# An antibody Fv against diphthamide biosynthesis protein 3

The starting design was an antibody Fv that sat across the strands and loops of diphthamide biosynthesis protein 3 from Alveolata.

Target: MIVESNYKAVETFDVIYEEVNLIDFEFDESIKTFFYPCPCGDIFEVTLEDLFKGENILKCPSCSLTIKILYTPEELHKYT

Starting Fv: VH: QVQLQQSGPRLVRPSQTLSLTCAISGDSISSEHLPWSWIRQSPSRGLEWLGRTFYFDGWTNKYAVSVESRITVNPDTSRNQFTLQLNSVTPEDTALYYCARLEHPGGTGPALQYWGQGTLVTVSS VL: QSALTQPASVSGSPGQSITISCTGTSSDVGIGRYLHWYQQHPDKAPKVLLYEATKRASGVSSRFSGSKSGNTASLTISGLQAEDQADYHCQSFRSGQGPVFGGGTKLTVL

Structure prediction before any mutation:
């Protein structure tokens, strides 16, 4: 087929594997970083700083899974 | 209920390709979110994860850095199996090879793991 | 060389408690690394004992417990029994690289 697959055009943003509440992440206070495991065997990571910037959608480093992090500004400020 | 059955040659000559097959019963290889892995074990290196294939809206592969230039893991959905190919083997690739479903369950339940019976592969002239 | 360091062997008498350590970097053992412990009897595949450092797999005796502190995870077996004689492996994960195993510990029950 000459037409490119829609999958290629949007593959990183169209499929959310799971929406995860921030409270369900493990948090490392010393580096201000949150962790959540990926079913493929890798780990999702995000810093507190990046969450304040609105980076609430994470892609696995080893596969195509993405997760969306659920939190309020009030919840986020509790980690400061 | 899920069982992994290995097959393949047990003696391979140096410089040839090591090929093993892992047949799955009790579940589908294309079930989403399940990593299908190859692991080997030797006295000098212990357990060594080699790579995996993973299905979620398409297949993705990940390989250990130590073998990534020589390894291929291929799913075969029509036969419900996955294979290991390791090219250009040397005697240092002599090991007990396992296939496994190595789940990493995110903290919501117990880890579920299924291992094949193991295949001792000797690489020798 | 293994990314996770375990003692090569440990021993104990029936009824005693023993502890097997697994030490790495904070990227291997620290918060968010989801370390697992496996038991492997001779001529058998490994089976998971503990997952996420402290949680017992289904059917595993409460004699097996785990902890982690700093860059070290520990597997403790209390009330040691002859059938506990096996190899024990820790396994962690390095982001972007996949599972990594410790070198293994041979437990001898005297």
């Amino acid at each position: 087929m000459i037409v490119e697959s829609n999958y290629k055009a949007v593959e990183t943003f169209d499929v959310i594997y799971e929406e995860v509440n921030l409270i369900d992440f493990e948090f490392d206070e010393s580096i201000k970083t949150f962790f959540y495991p990926c079913p493929c065997g890798d780990i999702f990571e995000v810093t507190l700083e990046d969450l304040f910037k609105g980076e609430n959608i994470l892609k696995c480093p080893s596969c195509s899974l993405t997760i969306k992090i659920l939190y309020t500004p009030e919840e986020l400020h509790k980690y400061t | 209920q899920v069982q992994l059955q290995q097959s393949g040659p047990r003696l391979v000559r140096p410089s040839q390709t090591l090929s093993l097959t892992c047949a799955i019963s009790g579940d589908s290889i294309s079930s989403e979110h399940l990593p299908w892995s190859w692991i080997r074990q030797s006295p000098s290196r212990g357990l060594e994860w080699l790579g995996r294939t993973f299905y979620f809206d398409g297949w993705t592969n990940k390989y250990a850095v130590s073998v990534e230039s020589r390894i291929t893991v291929n799913p075969d959905t029509s036969r419900n199996q996955f294979t290991l190919q390791l090219n250009s083997v040397t005697p240092e690739d002599t090991a007990l090879y396992y296939c496994a479903r190595l789940e990493h369950p995110g903290g919501t339940g117990p880890a579920l793991q299924y291992w094949g019976q193991g295949t001792l592969v000797t690489v020798s002239s | 060389q293994s990314a996770l360091t375990q003692p090569a062997s440990v021993s104990g008498s029936p009824g005693q408690s023993i502890t097997i350590s697994c030490t790495g970097t904070s990227s291997d053992v620290g918060i968010g690394r989801y370390l697992h412990w496996y038991q492997q009897h001779p001529d058998k595949a490994p089976k998971v004992l503990l997952y996420e450092a402290t949680k017992r797999a289904s059917g595993v005796s409460s004699r097996f417990s785990g902890s982690k502190s700093g860059n070290t995870a520990s597997l403790t077996i209390s009330g040691l029994q002859a059938e506990d004689q096996a190899d024990y492996h820790c396994q962690s994960f390095r982001s972007g690289q996949g599972p990594v195993f410790g070198g293994g510990t041979k437990l001898t029950v005297l």

Numbering runs sequentially along each chain, and antibody residues are marked heavy or light. The heavy chain mainly covered the target's loops, including V15, Y17, P39, C40 and L65. The light chain lay against the strands, where target F35, Y36 and I43 mixed with the acidic E26, D28, D42 and E45. The structures and binding outcomes are all predictions, with no affinity measurements behind them.

## The strand face and neighboring loops

Trial 1 combined heavy R52G with light G32N and S95H. The arginine had touched target C40 and hydrogen-bonded to the S62 backbone, while the glycine and serine bonded to target E26 and D42, respectively. The predicted effect was negative. Histidine reached target I43, E45 and P61, but the old bonds disappeared and nearby heavy-chain packing loosened, which probably outweighed the gain.

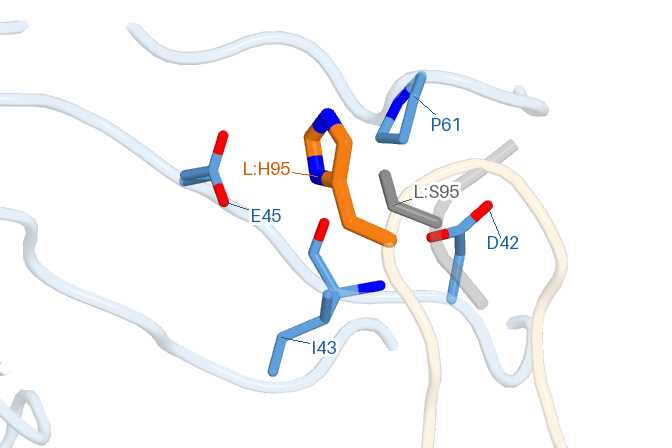
Light S95H is shown with target D42, I43, E45 and P61, with the old side chain gray, the new one orange and target residues blue. Each close-up shows one of several predicted models, with close polar atoms joined by dashes; only those that persist from model to model count as bonds in the text.

Trial 2 made light I31V, Y34I and G96D. The isoleucine had rested on target E26 and D28, the tyrosine had bonded to the F35 backbone and covered Y36, P37 and I43, and the glycine backbone had bonded to D42. Predicted stability was essentially unchanged. Both bonds and most of the tyrosine's packing went, so the contacts did not explain this tolerance.

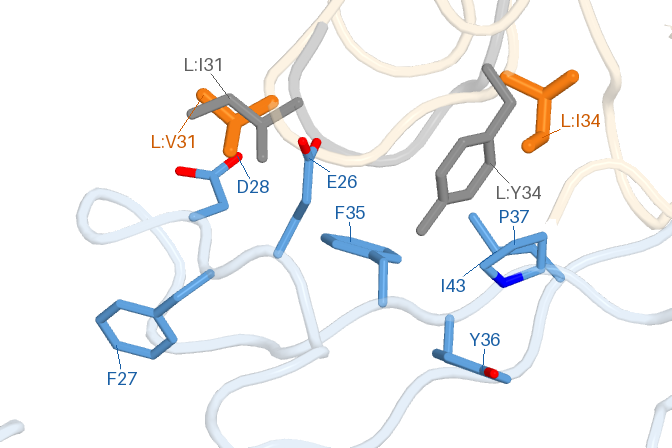
Light Y34I and I31V are shown with target E26, D28, F35, Y36, P37 and I43.

In trial 3, heavy F54L and D57Y accompanied light I31N. The phenylalanine had lain against target P39, C40, C63 and L65, the aspartate had grazed V15, and the isoleucine had met E26 and D28. The set was predicted to destabilize the complex. No reliable pose emerged, leaving loss of the aromatic ring as only a possible cause.

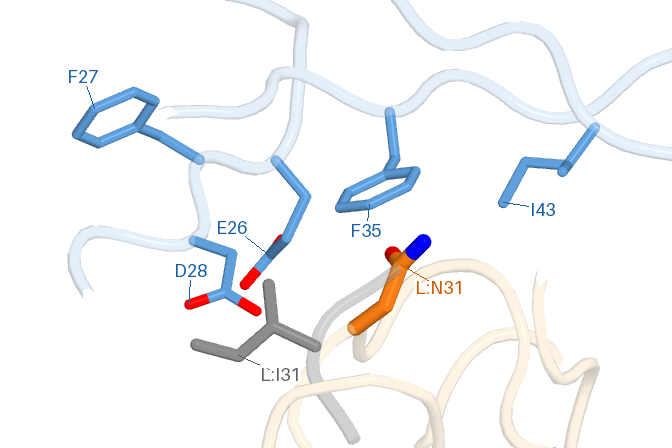
Light I31N is shown with target E26, D28 and F35.

Trial 4 introduced heavy H33M, where histidine touched target Y17 and P39, and light F93M and G96Y, both facing the target's G41–I43 stretch. The predicted effect was neutral. Each methionine kept its predecessor's partners, suggesting that a flexible hydrophobe could substitute for a ring. Tyrosine retained the backbone bond to target D42 and added P61.

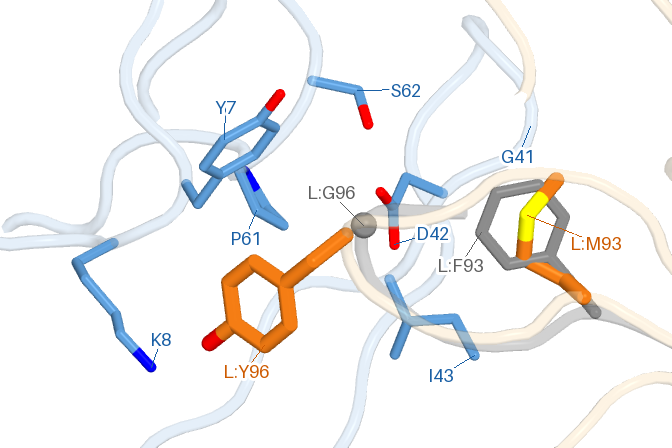
Light F93M and G96Y are shown with target G41, D42, I43 and P61.

Light I31L and G32Q, in trial 5, replaced neighbors that both contacted target E26. Modelled stability stayed about level. Leucine traded target D28 for F35, and glutamine kept the E26 bond, presumably because it needed only the backbone.

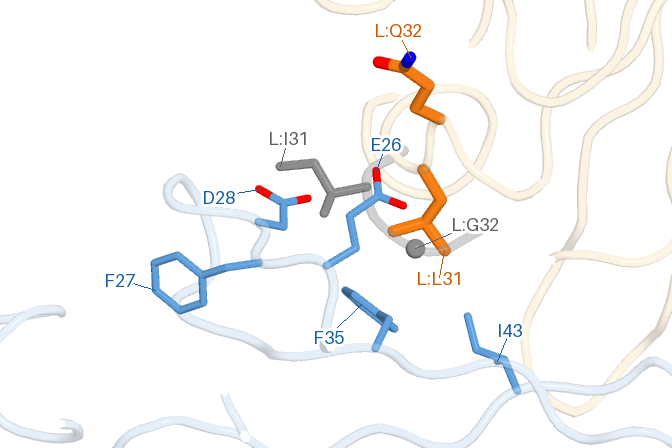
Light I31L and G32Q are shown with target E26, D28 and F35.

Trial 6 changed two hydrogen-bond partners of target D42 through light S95F and G96A. The pair was predicted to be neutral. Both bonds vanished, but phenylalanine settled on target I43 and light R33 moved from target E45 to D24 and P37, perhaps compensating.

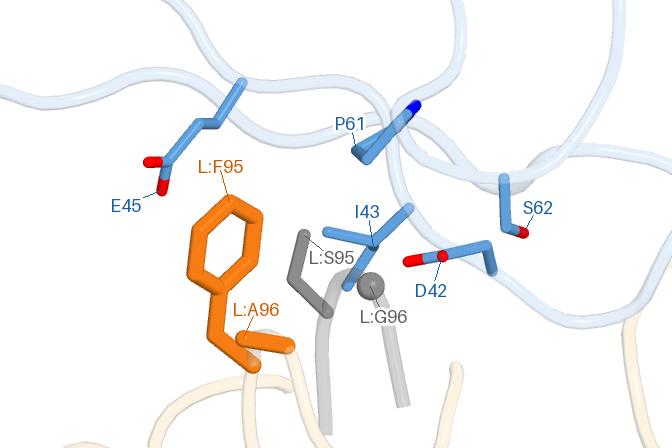
Light S95F and G96A are shown with target D42, I43 and E45.

## Heavy CDR2 and the patch around target L65

Trial 7 paired heavy F56Y, over target V15 and L65, with light I31T, beside target E26 and D28. Little changed in predicted binding. Tyrosine preserved the ring's contacts, so its hydroxyl seemed tolerated, while threonine held no lasting contact.

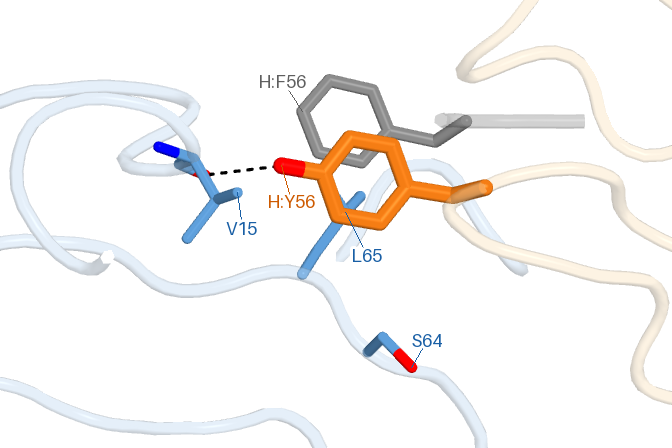
Heavy F56Y is shown with target V15, S64 and L65.

Trial 8 made heavy R52I, F54Y and D57Y. The first two positions had shared the loops around target C40 and C63, and the third had brushed V15. The predicted effect was strongly negative. The Fv could not be placed with confidence, so disruption of that loop contact was a plausible but unconfirmed reason.

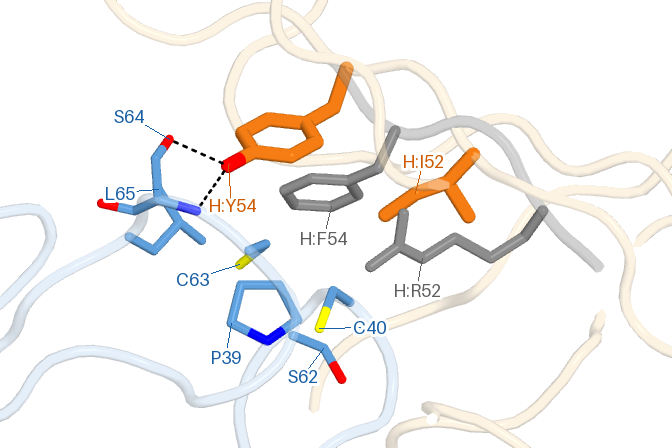
Heavy F54Y and R52I are shown with target P39, C40, S62, C63 and L65.

In trial 9, heavy D57V altered the marginal contact with target V15, and light I31N the packing against E26 and D28. Together they were predicted to destabilize the complex. The pose shifted, valine found no steady partner and asparagine only skimmed target F35. The light chain's bonds to target E26 and E45 broke, but trial 7 had lost those harmlessly, so the cause remained unclear.

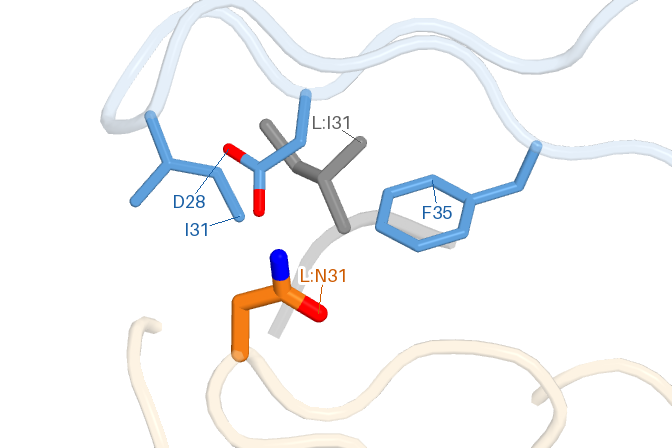
Light I31N is shown with the target's D28, I31 and F35, with the old binder laid onto the new pose.

Trial 10, still on the starting design, combined heavy H33F and F56W with light S95R. The old residues had contacted target Y17 and P39, V15 and L65, and D42, respectively. The predicted effect was positive, and this design became the parent. Phenylalanine now touched target Y17 and L65, tryptophan added S64, and arginine lay against F35 and formed a salt bridge with E45. Light K68 also paired with target E26. Fuller hydrophobic cover and better charge matching probably helped, though no mutation was tested alone.

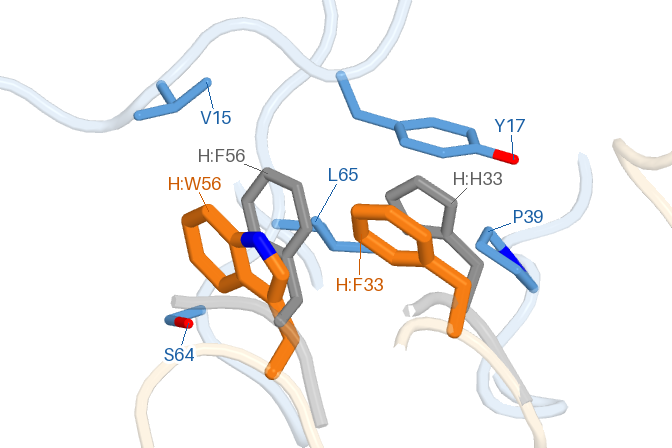
Heavy F56W and H33F are shown with target V15, Y17, P39, S64 and L65.

Trial 11 made heavy F33L, F54R and W56N, replacing rings that converged on target L65. This was predicted to destabilize the complex greatly. There was no trustworthy pose to inspect, but charged and polar groups likely suited this nonpolar patch poorly.

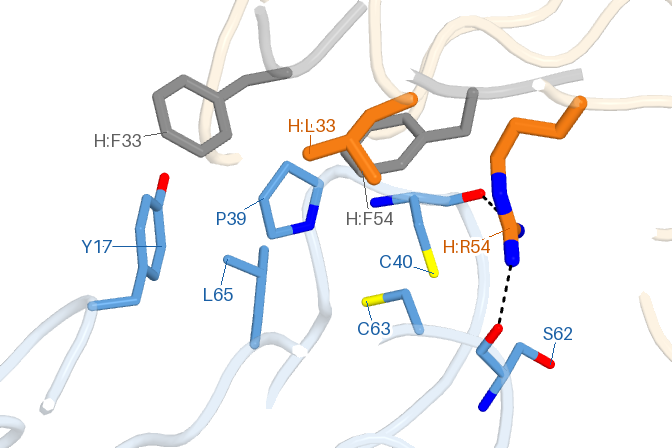
Heavy F54R and F33L are shown with target Y17, P39, C40, C63 and L65.

## The acidic edge and the CDR3 loops

Trial 12 brought together heavy P35A, at target C40, and light G32A and R33Y. In this parent the glycine grazed target E26 and the arginine bonded to the D24 backbone. The predicted effect was negligible. In a shifted pose, heavy A35 kept target C40 and light A32 bonded to E26, while tyrosine retained the D24 bond and reached E26, Y36 and P37. Losing the light K68 salt bridge may have offset these gains.

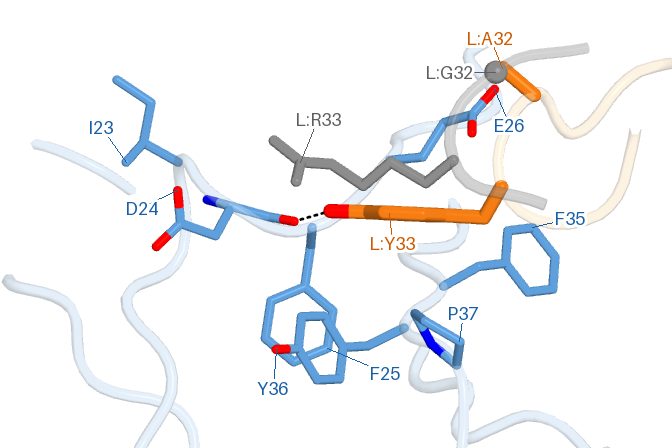
Light R33Y and G32A are shown with target D24, E26, Y36 and P37.

Light F93A and P99N followed in trial 13, where the ring had covered target D42 and I43 and the proline had just reached G41. Computed stability held roughly steady. Alanine kept target I43 and asparagine stayed peripheral. Renewed packing by heavy F33 and light I31 may have made up for the ring.

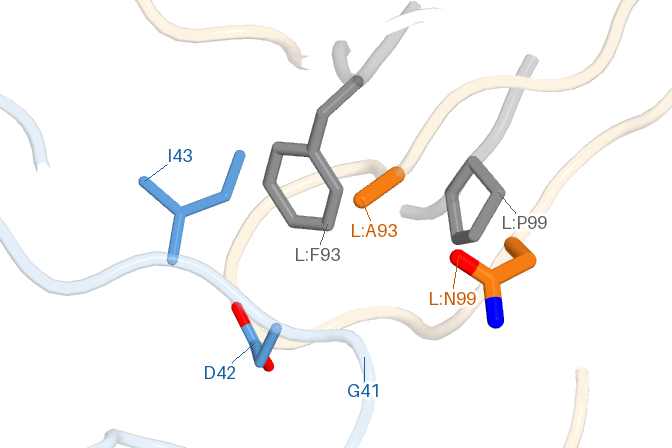
Light F93A and P99N are shown with target G41, D42 and I43.

Trial 14 used heavy R52E and light R33F to replace arginines bonded to the backbones of target C40 and D24, respectively. The predicted effect was negative. Both bonds went as the pose moved: glutamate still touched target C40, the new phenylalanine met E26 and F35, and heavy F54 lost target P39 and L65. Since light position 33 had accepted tyrosine, the charge reversal against an acidic target seemed the likelier cause.

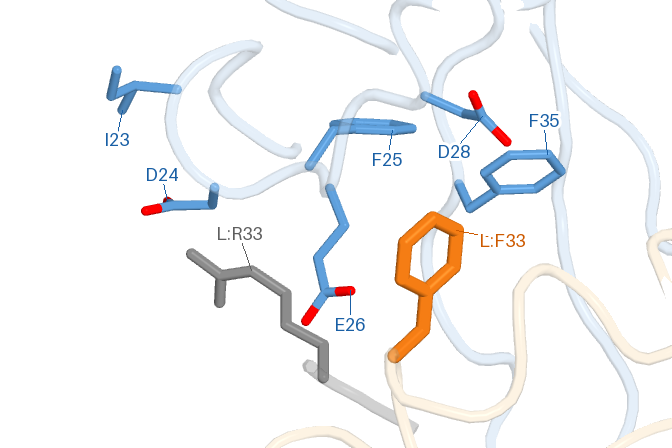
Light R33F is shown with target D24, E26 and F35.

Trial 15 comprised heavy W56Q and P105G and light R33K. Tryptophan had covered target V15, S64 and L65, proline had brushed P37, and arginine had held D24. The prediction came out about even with the parent. Glutamine kept target V15 and L65 and hydrogen-bonded to S64, lysine bonded to the I23 and D24 backbones, and glycine had no stable contact. The new bonds possibly balanced the smaller side chain at heavy position 56.

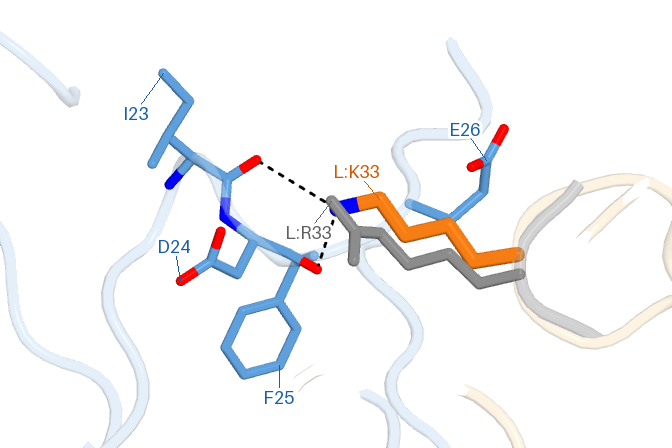
Light R33K is shown with target I23, D24, F25 and E26.

Trial 16 paired heavy G109A, previously without a steady partner, with light F93Y, over target D42 and I43. These mutations were predicted to stabilize the complex and were kept. The pose adjusted, placing alanine on target P37, tyrosine on G41 and D42, and heavy P110 on target P39 and G41. This closer CDR3 packing probably outweighed the contacts lost by heavy R52 and light K68, although neither mutation could be credited separately.

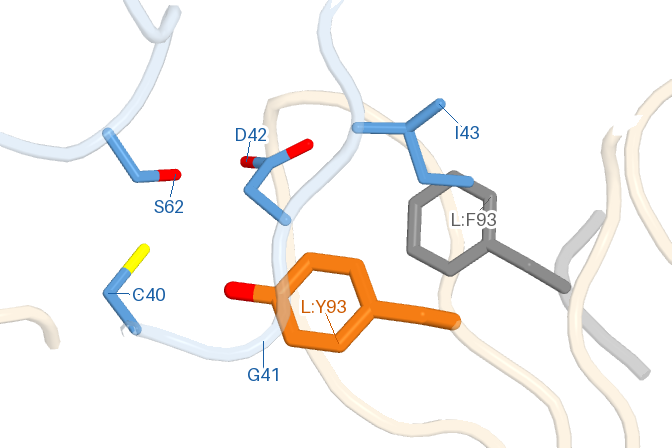
Light F93Y is shown with target G41, D42 and I43.

## The whole interface

The best design came from trial 16 and carried heavy H33F, F56W and G109A with light F93Y and S95R. Its pose was confidently modelled, and the predicted effect relative to the start was strongly positive.

Final Fv: VH: QVQLQQSGPRLVRPSQTLSLTCAISGDSISSEFLPWSWIRQSPSRGLEWLGRTFYWDGWTNKYAVSVESRITVNPDTSRNQFTLQLNSVTPEDTALYYCARLEHPGGTAPALQYWGQGTLVTVSS VL: QSALTQPASVSGSPGQSITISCTGTSSDVGIGRYLHWYQQHPDKAPKVLLYEATKRASGVSSRFSGSKSGNTASLTISGLQAEDQADYHCQSYRRGQGPVFGGGTKLTVL

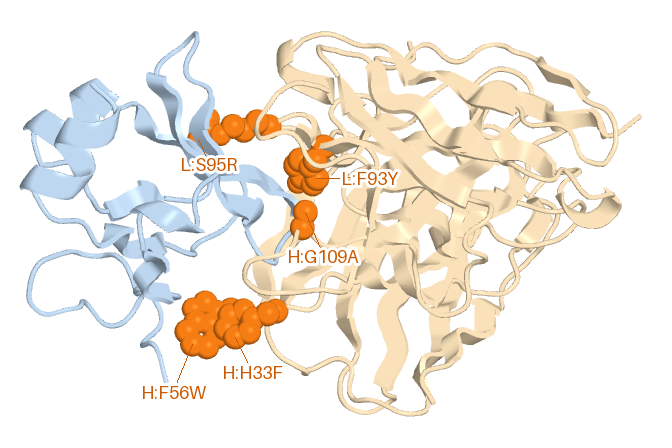
The final complex is shown with the target pale blue, the binder pale orange and side chains that differ from the start as orange spheres.

On the heavy chain, the predictions favored aromatic residues at 33, 54 and 56 around target L65, although methionine at 33 and glutamine at 56 were tolerated. They also favored arginine at heavy 52 and compact nonpolar residues at heavy 109 and 110, against target P37–G41. On the light chain, the preferred combination had tyrosine at 93 over target G41 and D42 and arginine at 95 facing E45, while light CDR1 accepted considerable variety.

The predictions argued against replacing heavy R52, F54 or D57, particularly with an acid at 52 or a charge at 54. Every set that altered one of them was predicted to destabilize the complex, though each such change came with other mutations.